Q: What chemical problem does this site on an AraC family transcriptional regulator from Phytoactinopolyspora pose for a nanobody?

A: Its largely helical surface mixes greasy side chains with charges of both signs, so a binder must cover the former without stranding the latter. The structures and binding effects here, however plausible, are only predictions.

Q: The target is: MLDDAIGPDGQPVPDLELDLDVPDYVEHALRIIHKNPTEVISTAQLAQQVSIGERSLQLRFKRHLGVTPMAYVRAVRLDRIREILIDSRPGHGPTLDRISREWGFNHYGHFAAEYRNRFGERPNETLRRRPDATAT

The starting nanobody is: EVQLQASGGGLVQPGGSLRLSCAASGIDVILLTMSWYRQAPGKQREVVATIRVAGNTNYQDSVEGRFTISRDMAKNTVYLQMNSLKPEDTAVYFCNAEYIFDPNNQYWGQGTQVTVSS

Folding the sequences together gives this model.
Amino acid sequence: MLDDAIGPDGQPVPDLELDLDVPDYVEHALRIIHKNPTEVISTAQLAQQVSIGERSLQLRFKRHLGVTPMAYVRAVRLDRIREILIDSRPGHGPTLDRISREWGFNHYGHFAAEYRNRFGERPNETLRRRPDATAT
Amino acid sequence: EVQLQASGGGLVQPGGSLRLSCAASGIDVILLTMSWYRQAPGKQREVVATIRVAGNTNYQDSVEGRFTISRDMAKNTVYLQMNSLKPEDTAVYFCNAEYIFDPNNQYWGQGTQVTVSS
């Protein structure tokens, strides 16, 4: 009848059939991540910021994006690192180890593997392939 | 209103490079699956490259390793870097966007001509 299920806080279980008619929590979460990706440190923190449960945020991210919230956060961090590497001049830029740590990657080997998986090349290959203007 | 503006086509010699741009307005590219399509005269339109919201990419076999799809969130723009161009890459190129919350909500840019010839 009226309340098929009630959550632990006494509120009805959300009706997923009507998600298209309410503000999309995933869109809000994406905007938070893209604004300051290094400040998003857990799914629970992000879920709190968009005012839904952690499990609901996980399910929505999987449904719409096919990844977990923290996997998406790491992907955004990798994108920002790549932009920095592309804009770097040969011989003028932060070391790859330093930049990876600044963006929240604690293990360079894992960072390099994730980077290669996402972009099809290693971080040092991006630096070496960064087009440079011919001598002007 | 969502609009896509494609540009960057031109005439180039075999082995050359071009970068196509697709600027989006009215919606952030973070909400879009973006694809480049191409259509050669007398042929069917075909998908060339796709970048999904999470950043994962797929490429047509004939362009993999030569073409790179990417995006710039600050400019709300998706790119197709085309390297090692061949005469068979000659086509009109179109960008396409699909809204992640409603796949029936798709948008198309106007075509930009790419011609690869000696």
């Amino acid at each position: 009848m009226l309340d098929d299920a009630i959550g632990p806080d006494g509120q009805p279980v959300p009706d997923l059939e009507l998600d298209l008619d309410v503000p999309d929590y995933v869109e809000h979460a994406l905007r938070i991540i893209h604004k300051n990706p290094t400040e998003v440190i857990s799914t629970a923190q992000l879920a709190q910021q968009v005012s839904i449960g952690e499990r609901s945020l996980q399910l929505r991210f999987k449904r719409h994006l096919g990844v977990t919230p923290m996997a998406y956060v790491r992907a955004v961090r990798l994108d920002r690192i790549r932009e920095i590497l592309i804009d770097s001049r040969p011989g003028h830029g932060p070391t790859l180890d330093r930049i990876s740590r600044e963006w929240g990657f604690n293990h360079y080997g894992h960072f390099a593997a994730e980077y290669r998986n996402r972009f099809g090349e290693r971080p040092n290959e991006t630096l070496r392939r960064r087009p440079d203007a011919t001598a002007t | 209103e969502v609009q896509l503006q494609a540009s960057g086509g031109g005439l180039v010699q075999p082995g050359g490079s071009l970068r196509l741009s697709c600027a989006a307005s009215g919606i952030d590219v973070i909400l879009l699956t973006m694809s480049w399509y191409r259509q050669a005269p007398g042929k069917q339109r075909e998908v060339v490259a796709t970048i999904r919201v999470a950043g994962n990419t797929n490429y047509q076999d004939s362009v993999e390793g030569r073409f790179t799809i990417s995006r710039d969130m600050a400019k709300n723009t998706v790119y197709l870097q085309m390297n090692s161009l061949k005469p068979e890459d000659t086509a009109v190129y179109f960008c396409n966007a699909e809204y992640i919350f409603d796949p029936n909500n798709q948008y198309w840019g106007q075509g930009t001509q790419v011609t690869v010839s000696s």

Numbering is sequential along each chain, and every edit alters the template, the best binder so far. The first trial is P103R, at a CDR3 proline with no steady target contact. How would it change engagement?

A: It is predicted to weaken engagement, and no reliable pose emerges. The proline may help shape the loop.

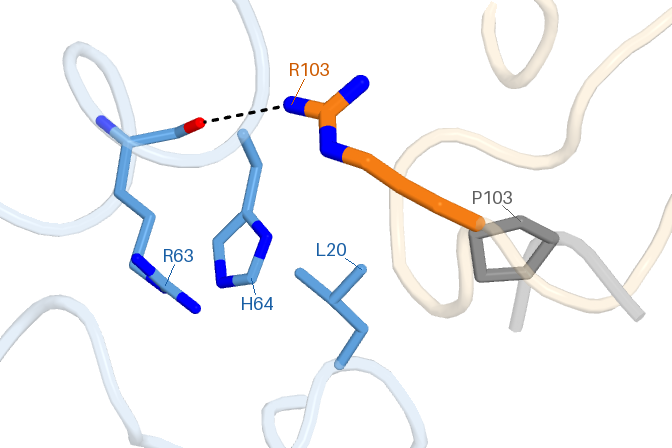
P103R near target Leu20, Arg63 and His64, with the old side chain gray, the new orange and the target blue. Here and below, any dashes link polar atoms that lie close in one sampled model; the text follows the consensus of the predictions, so the two can differ.

Q: L31H alters a CDR1 leucine against target Glu27, and F101Y a CDR3 phenylalanine against target Val26, Glu27 and His64. They would impair recognition: true?

A: True, severely, in the prediction. The binder finds no convincing placement. Both edits add polarity at packed positions, and either could be responsible.

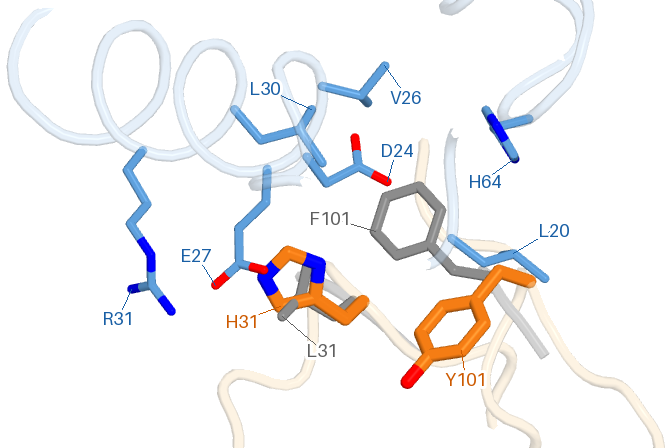
L31H and F101Y, laid onto the template's pose, near target Val26, Glu27 and His64.

Q: CDR2's Ala54 touches target Val67 and Tyr72, with a backbone hydrogen bond to target Arg118. Does A54L weaken or strengthen association?

A: Neither, as modelled, so the template stands. Leucine keeps the same contacts, suggesting that extra bulk fits but earns little.

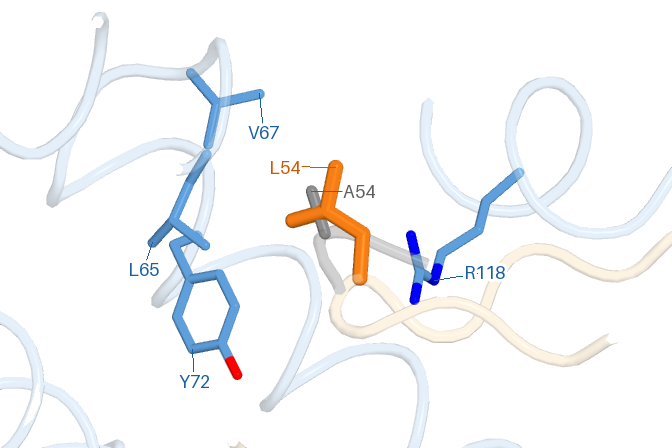
A54L beside target Leu65, Val67, Tyr72 and Arg118.

Q: In CDR1, Asp28 forms a salt bridge with target Arg31, and Ile30 lies against target Leu30, Arg31 and His34. CDR3's Asn104 has no steady partner. What is the net effect of D28E, I30F and N104R?

A: A large predicted gain, and all three enter the template. Phe30 keeps isoleucine's partners, Glu28 only grazes target Arg31, Arg104 has no steady contact, and Ala54 leaves target Tyr72. A broad ring may cover that helix better, but no edit is isolated.

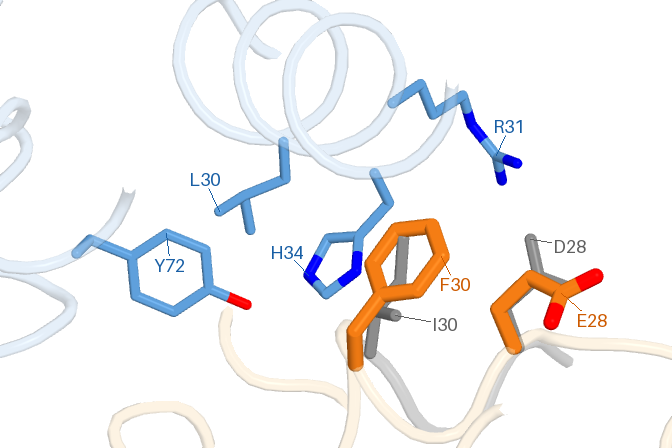
I30F and D28E near target Leu30, Arg31 and His34.

Q: Would F30Y, on that same patch, and D102R, at a CDR3 aspartate without steady contacts, be worth keeping?

A: Yes, computed binding improves, and both are kept. Tyr30 retains the ring's partners, while Arg102 brushes target Asp15, Leu18 and Asp24. Phe101 gains target Leu30, and Val53 loses target Tyr72. Removing a negative charge near target aspartates may help.

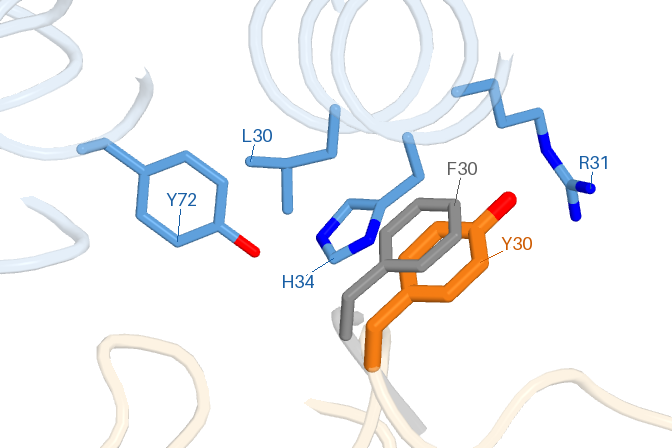
F30Y beside target Leu30, Arg31 and His34.

Q: How would R102Y, replacing that lightly touching arginine, change engagement?

A: Predicted engagement is about unchanged, so arginine stays. Tyrosine settles against target Leu20 instead, suggesting that positive charge is not essential here.

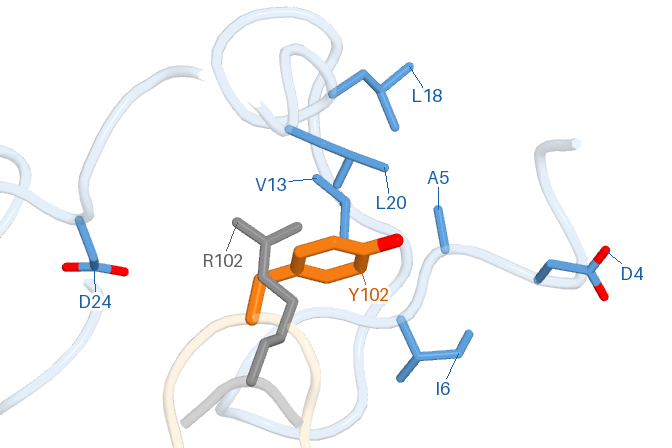
R102Y near target Leu18, Leu20 and Asp24.

Q: Tyr30 covers target Leu30, Arg31 and His34; CDR2's Gly55 skims target Arg118; CDR3's Tyr99 packs against and hydrogen-bonds to target Glu27. Y30P, G55P and Y99L would impair recognition: true?

A: True, with a steep predicted decline and no dependable pose. Two rings and a hydrogen-bond donor disappear while prolines constrain two loops, so the cause cannot be singled out.

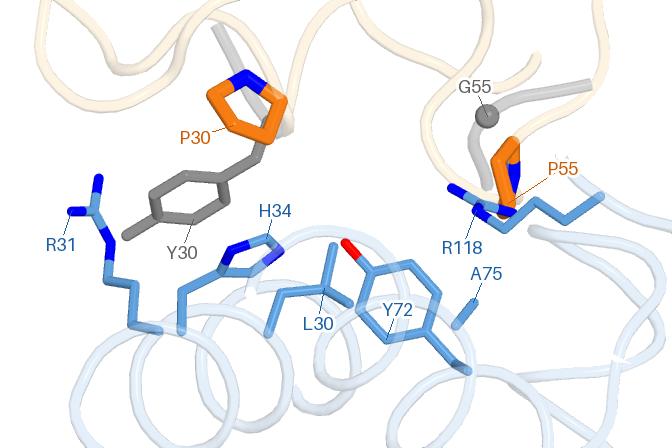
Y30P and G55P, laid onto the template's pose, near target Leu30, His34 and Arg118.

Q: Ala54 now only grazes target Leu65, Val67, Tyr72 and Arg118. Does A54P weaken or strengthen association?

A: It strengthens modelled association and joins the template. Pro54 rests on target Leu65 with a backbone hydrogen bond to target Arg118, and Val53 regains target Tyr72. Since leucine brought no benefit earlier, backbone restraint probably matters more than bulk.

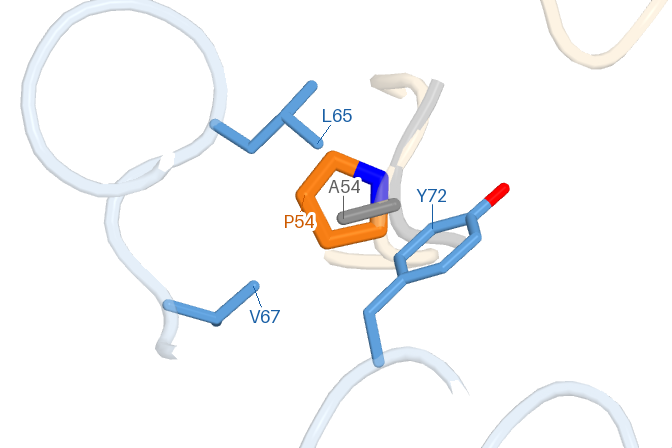
A54P beside target Leu65, Val67 and Tyr72.

Q: Leu31 touches target Glu27 and Leu30, Pro54 sits on target Leu65, and CDR3's Ile100 skims target Leu30, His64 and Leu65. What is the net effect of L31W, P54V and I100V?

A: A large predicted loss. Trp31 adds target Arg31 and Val54 adds target Val67 and Tyr72, but Val100 loses touch. Target Arg31 loses both Tyr30's packing and the salt bridge Glu28 makes in the template, and Val53 leaves target Leu65. Tryptophan may crowd its neighbors, though the other edits could contribute.

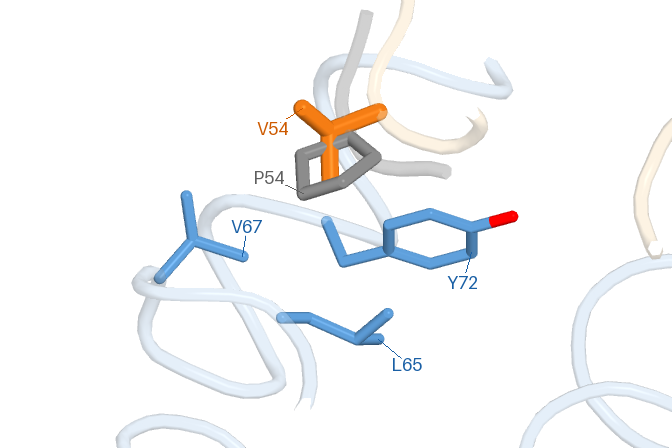
P54V beside target Leu65, Val67 and Tyr72.

Q: Leu31 and Tyr99 both contact target Glu27. Would L31I with Y99H be worth keeping?

A: No, computed binding declines. Ile31 keeps target Glu27 but not Leu30, His99 loses the hydrogen bond, and Glu28's salt bridge goes. Arg102 pairs with target Glu27, apparently without compensating. Histidine may be too short, or isoleucine wrongly shaped.

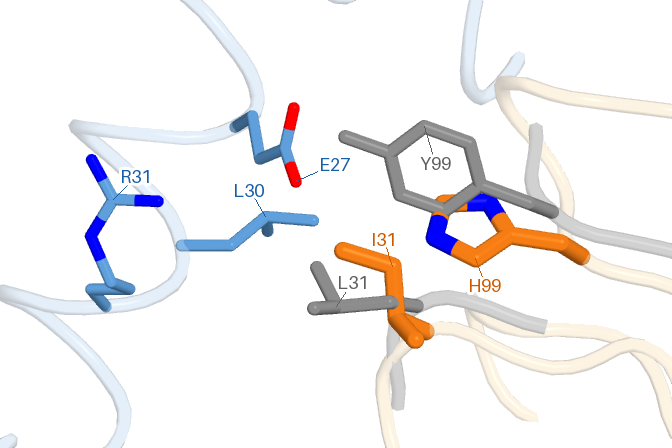
L31I and Y99H near target Glu27, Leu30 and Arg31.

Q: Tyr30 covers its helical patch, Phe101 spans target Asp24, Val26, Glu27, Leu30 and His64, and Arg102 brushes target Asp15 and Leu18. How would Y30S, F101S and R102N change engagement?

A: They weaken predicted engagement sharply, leaving no trustworthy pose. Serines probably cannot replace the surface that two rings supply.

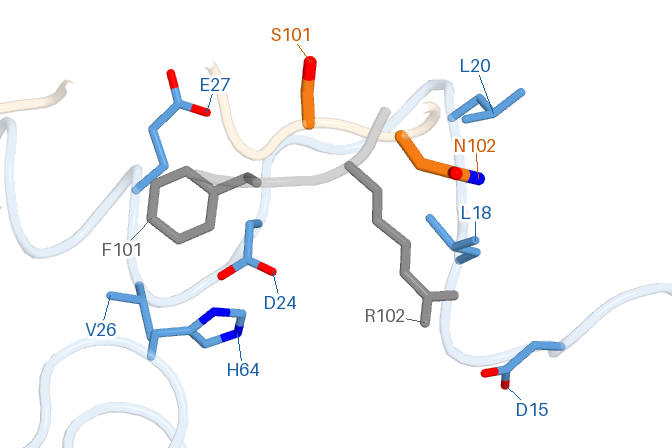
F101S and R102N, laid onto the template's pose, near target Leu18, Val26 and His64.

Q: Y30Q, Y99H and F101Y alter the rings on target His34, Glu27 and Val26, respectively. They would impair recognition: true?

A: True, and the predicted drop is large, with no settled pose. Both variants carrying Tyr101 fare badly, hinting that its hydroxyl is unwelcome, but it never appears alone.

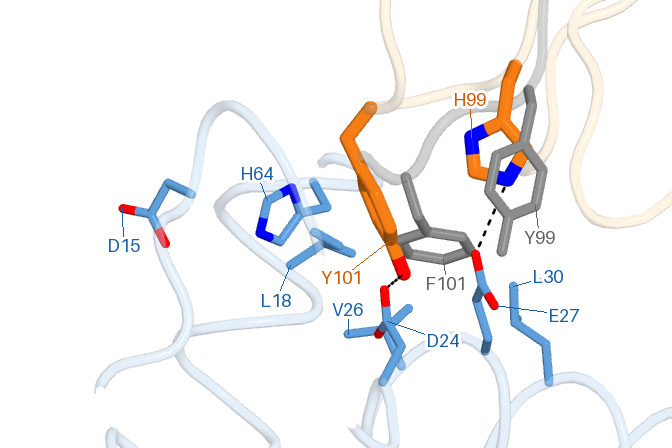
F101Y and Y99H near target Val26, Glu27 and His64.

Q: Tyr30 lies on target Leu30, Arg31 and His34, and Gly55 skims target Arg118. Do Y30F and G55R weaken or strengthen association?

A: They greatly weaken modelled association. Phe30 keeps those partners, Arg55 hardly reaches target Arg118, and Phe101 shifts from target Asp24 to Pro23. The contacts explain little; like-charge repulsion or lost glycine flexibility may be responsible.

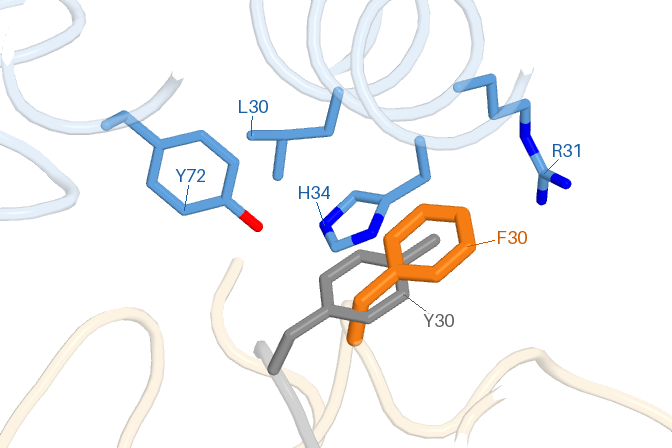
Y30F beside target Leu30, Arg31 and His34.

Q: What is the net effect of Y30H, on that same patch, with Y99M, at the hydrogen bond to target Glu27?

A: A large computed loss. His30 retains only target His34, and Met99 has no steady contact. The smaller ring probably covers too little, and methionine cannot replace tyrosine's hydroxyl.

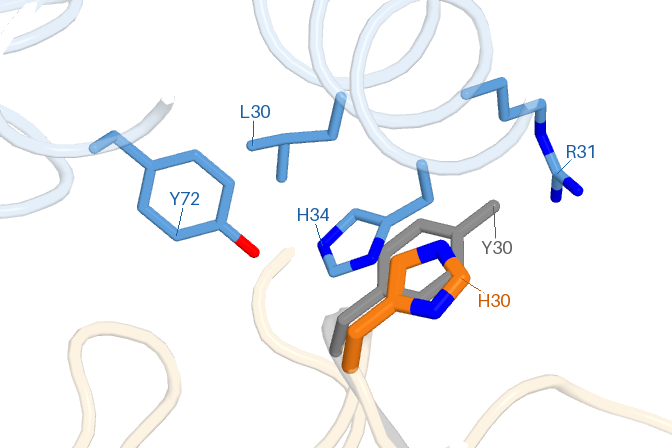
Y30H near target Leu30, Arg31 and His34.

Q: Would Y30F alone, against target Leu30, Arg31 and His34, be worth keeping?

A: Not especially; predicted binding barely changes, and tyrosine stays. The partners are identical, so the hydroxyl seems dispensable. This implicates G55R in the earlier loss and suggests D102R drove the gain it shared with F30Y.

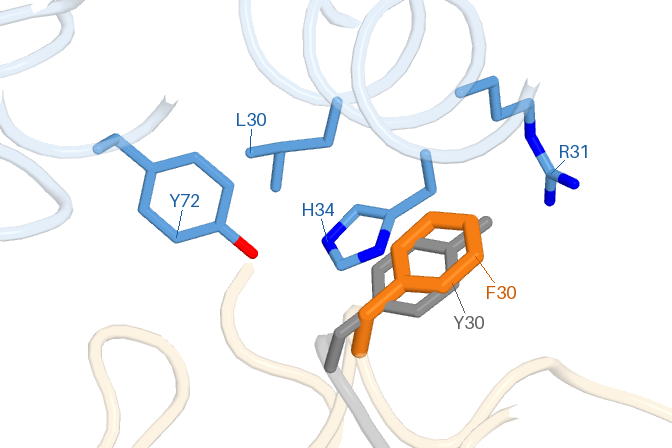
Y30F against target Leu30, Arg31 and His34.

Q: Which design is best overall?

A: The one carrying D28E, I30Y, A54P, D102R and N104R, predicted to bind far better than the start: EVQLQASGGGLVQPGGSLRLSCAASGIEVYLLTMSWYRQAPGKQREVVATIRVPGNTNYQDSVEGRFTISRDMAKNTVYLQMNSLKPEDTAVYFCNAEYIFRPRNQYWGQGTQVTVSS

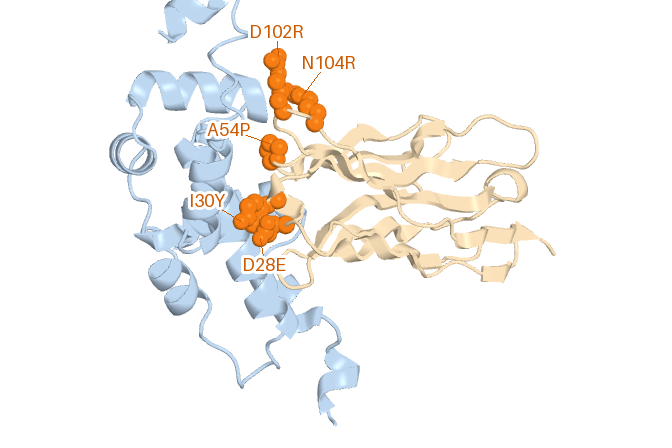
The final complex, target pale blue and binder pale orange, with changed side chains as orange spheres.

Q: What does this target want from a binder?

A: The predictions favor tyrosine or phenylalanine at binder position 30, over target Leu30, Arg31 and His34, with Glu28 pairing with target Arg31. Leu31 and Tyr99 meet target Glu27, while Phe101 spans target Val26, Leu30 and His64. In CDR2, they favor Val53 and a rigid Pro54 against target Leu65, followed by glycine. Position 102 accepts arginine or tyrosine.

They disfavor arginine at 55 or 103. On the weaker evidence of combined edits, they also disfavor small or strongly polar residues at 30 and replacements for Leu31, Tyr99 or Phe101.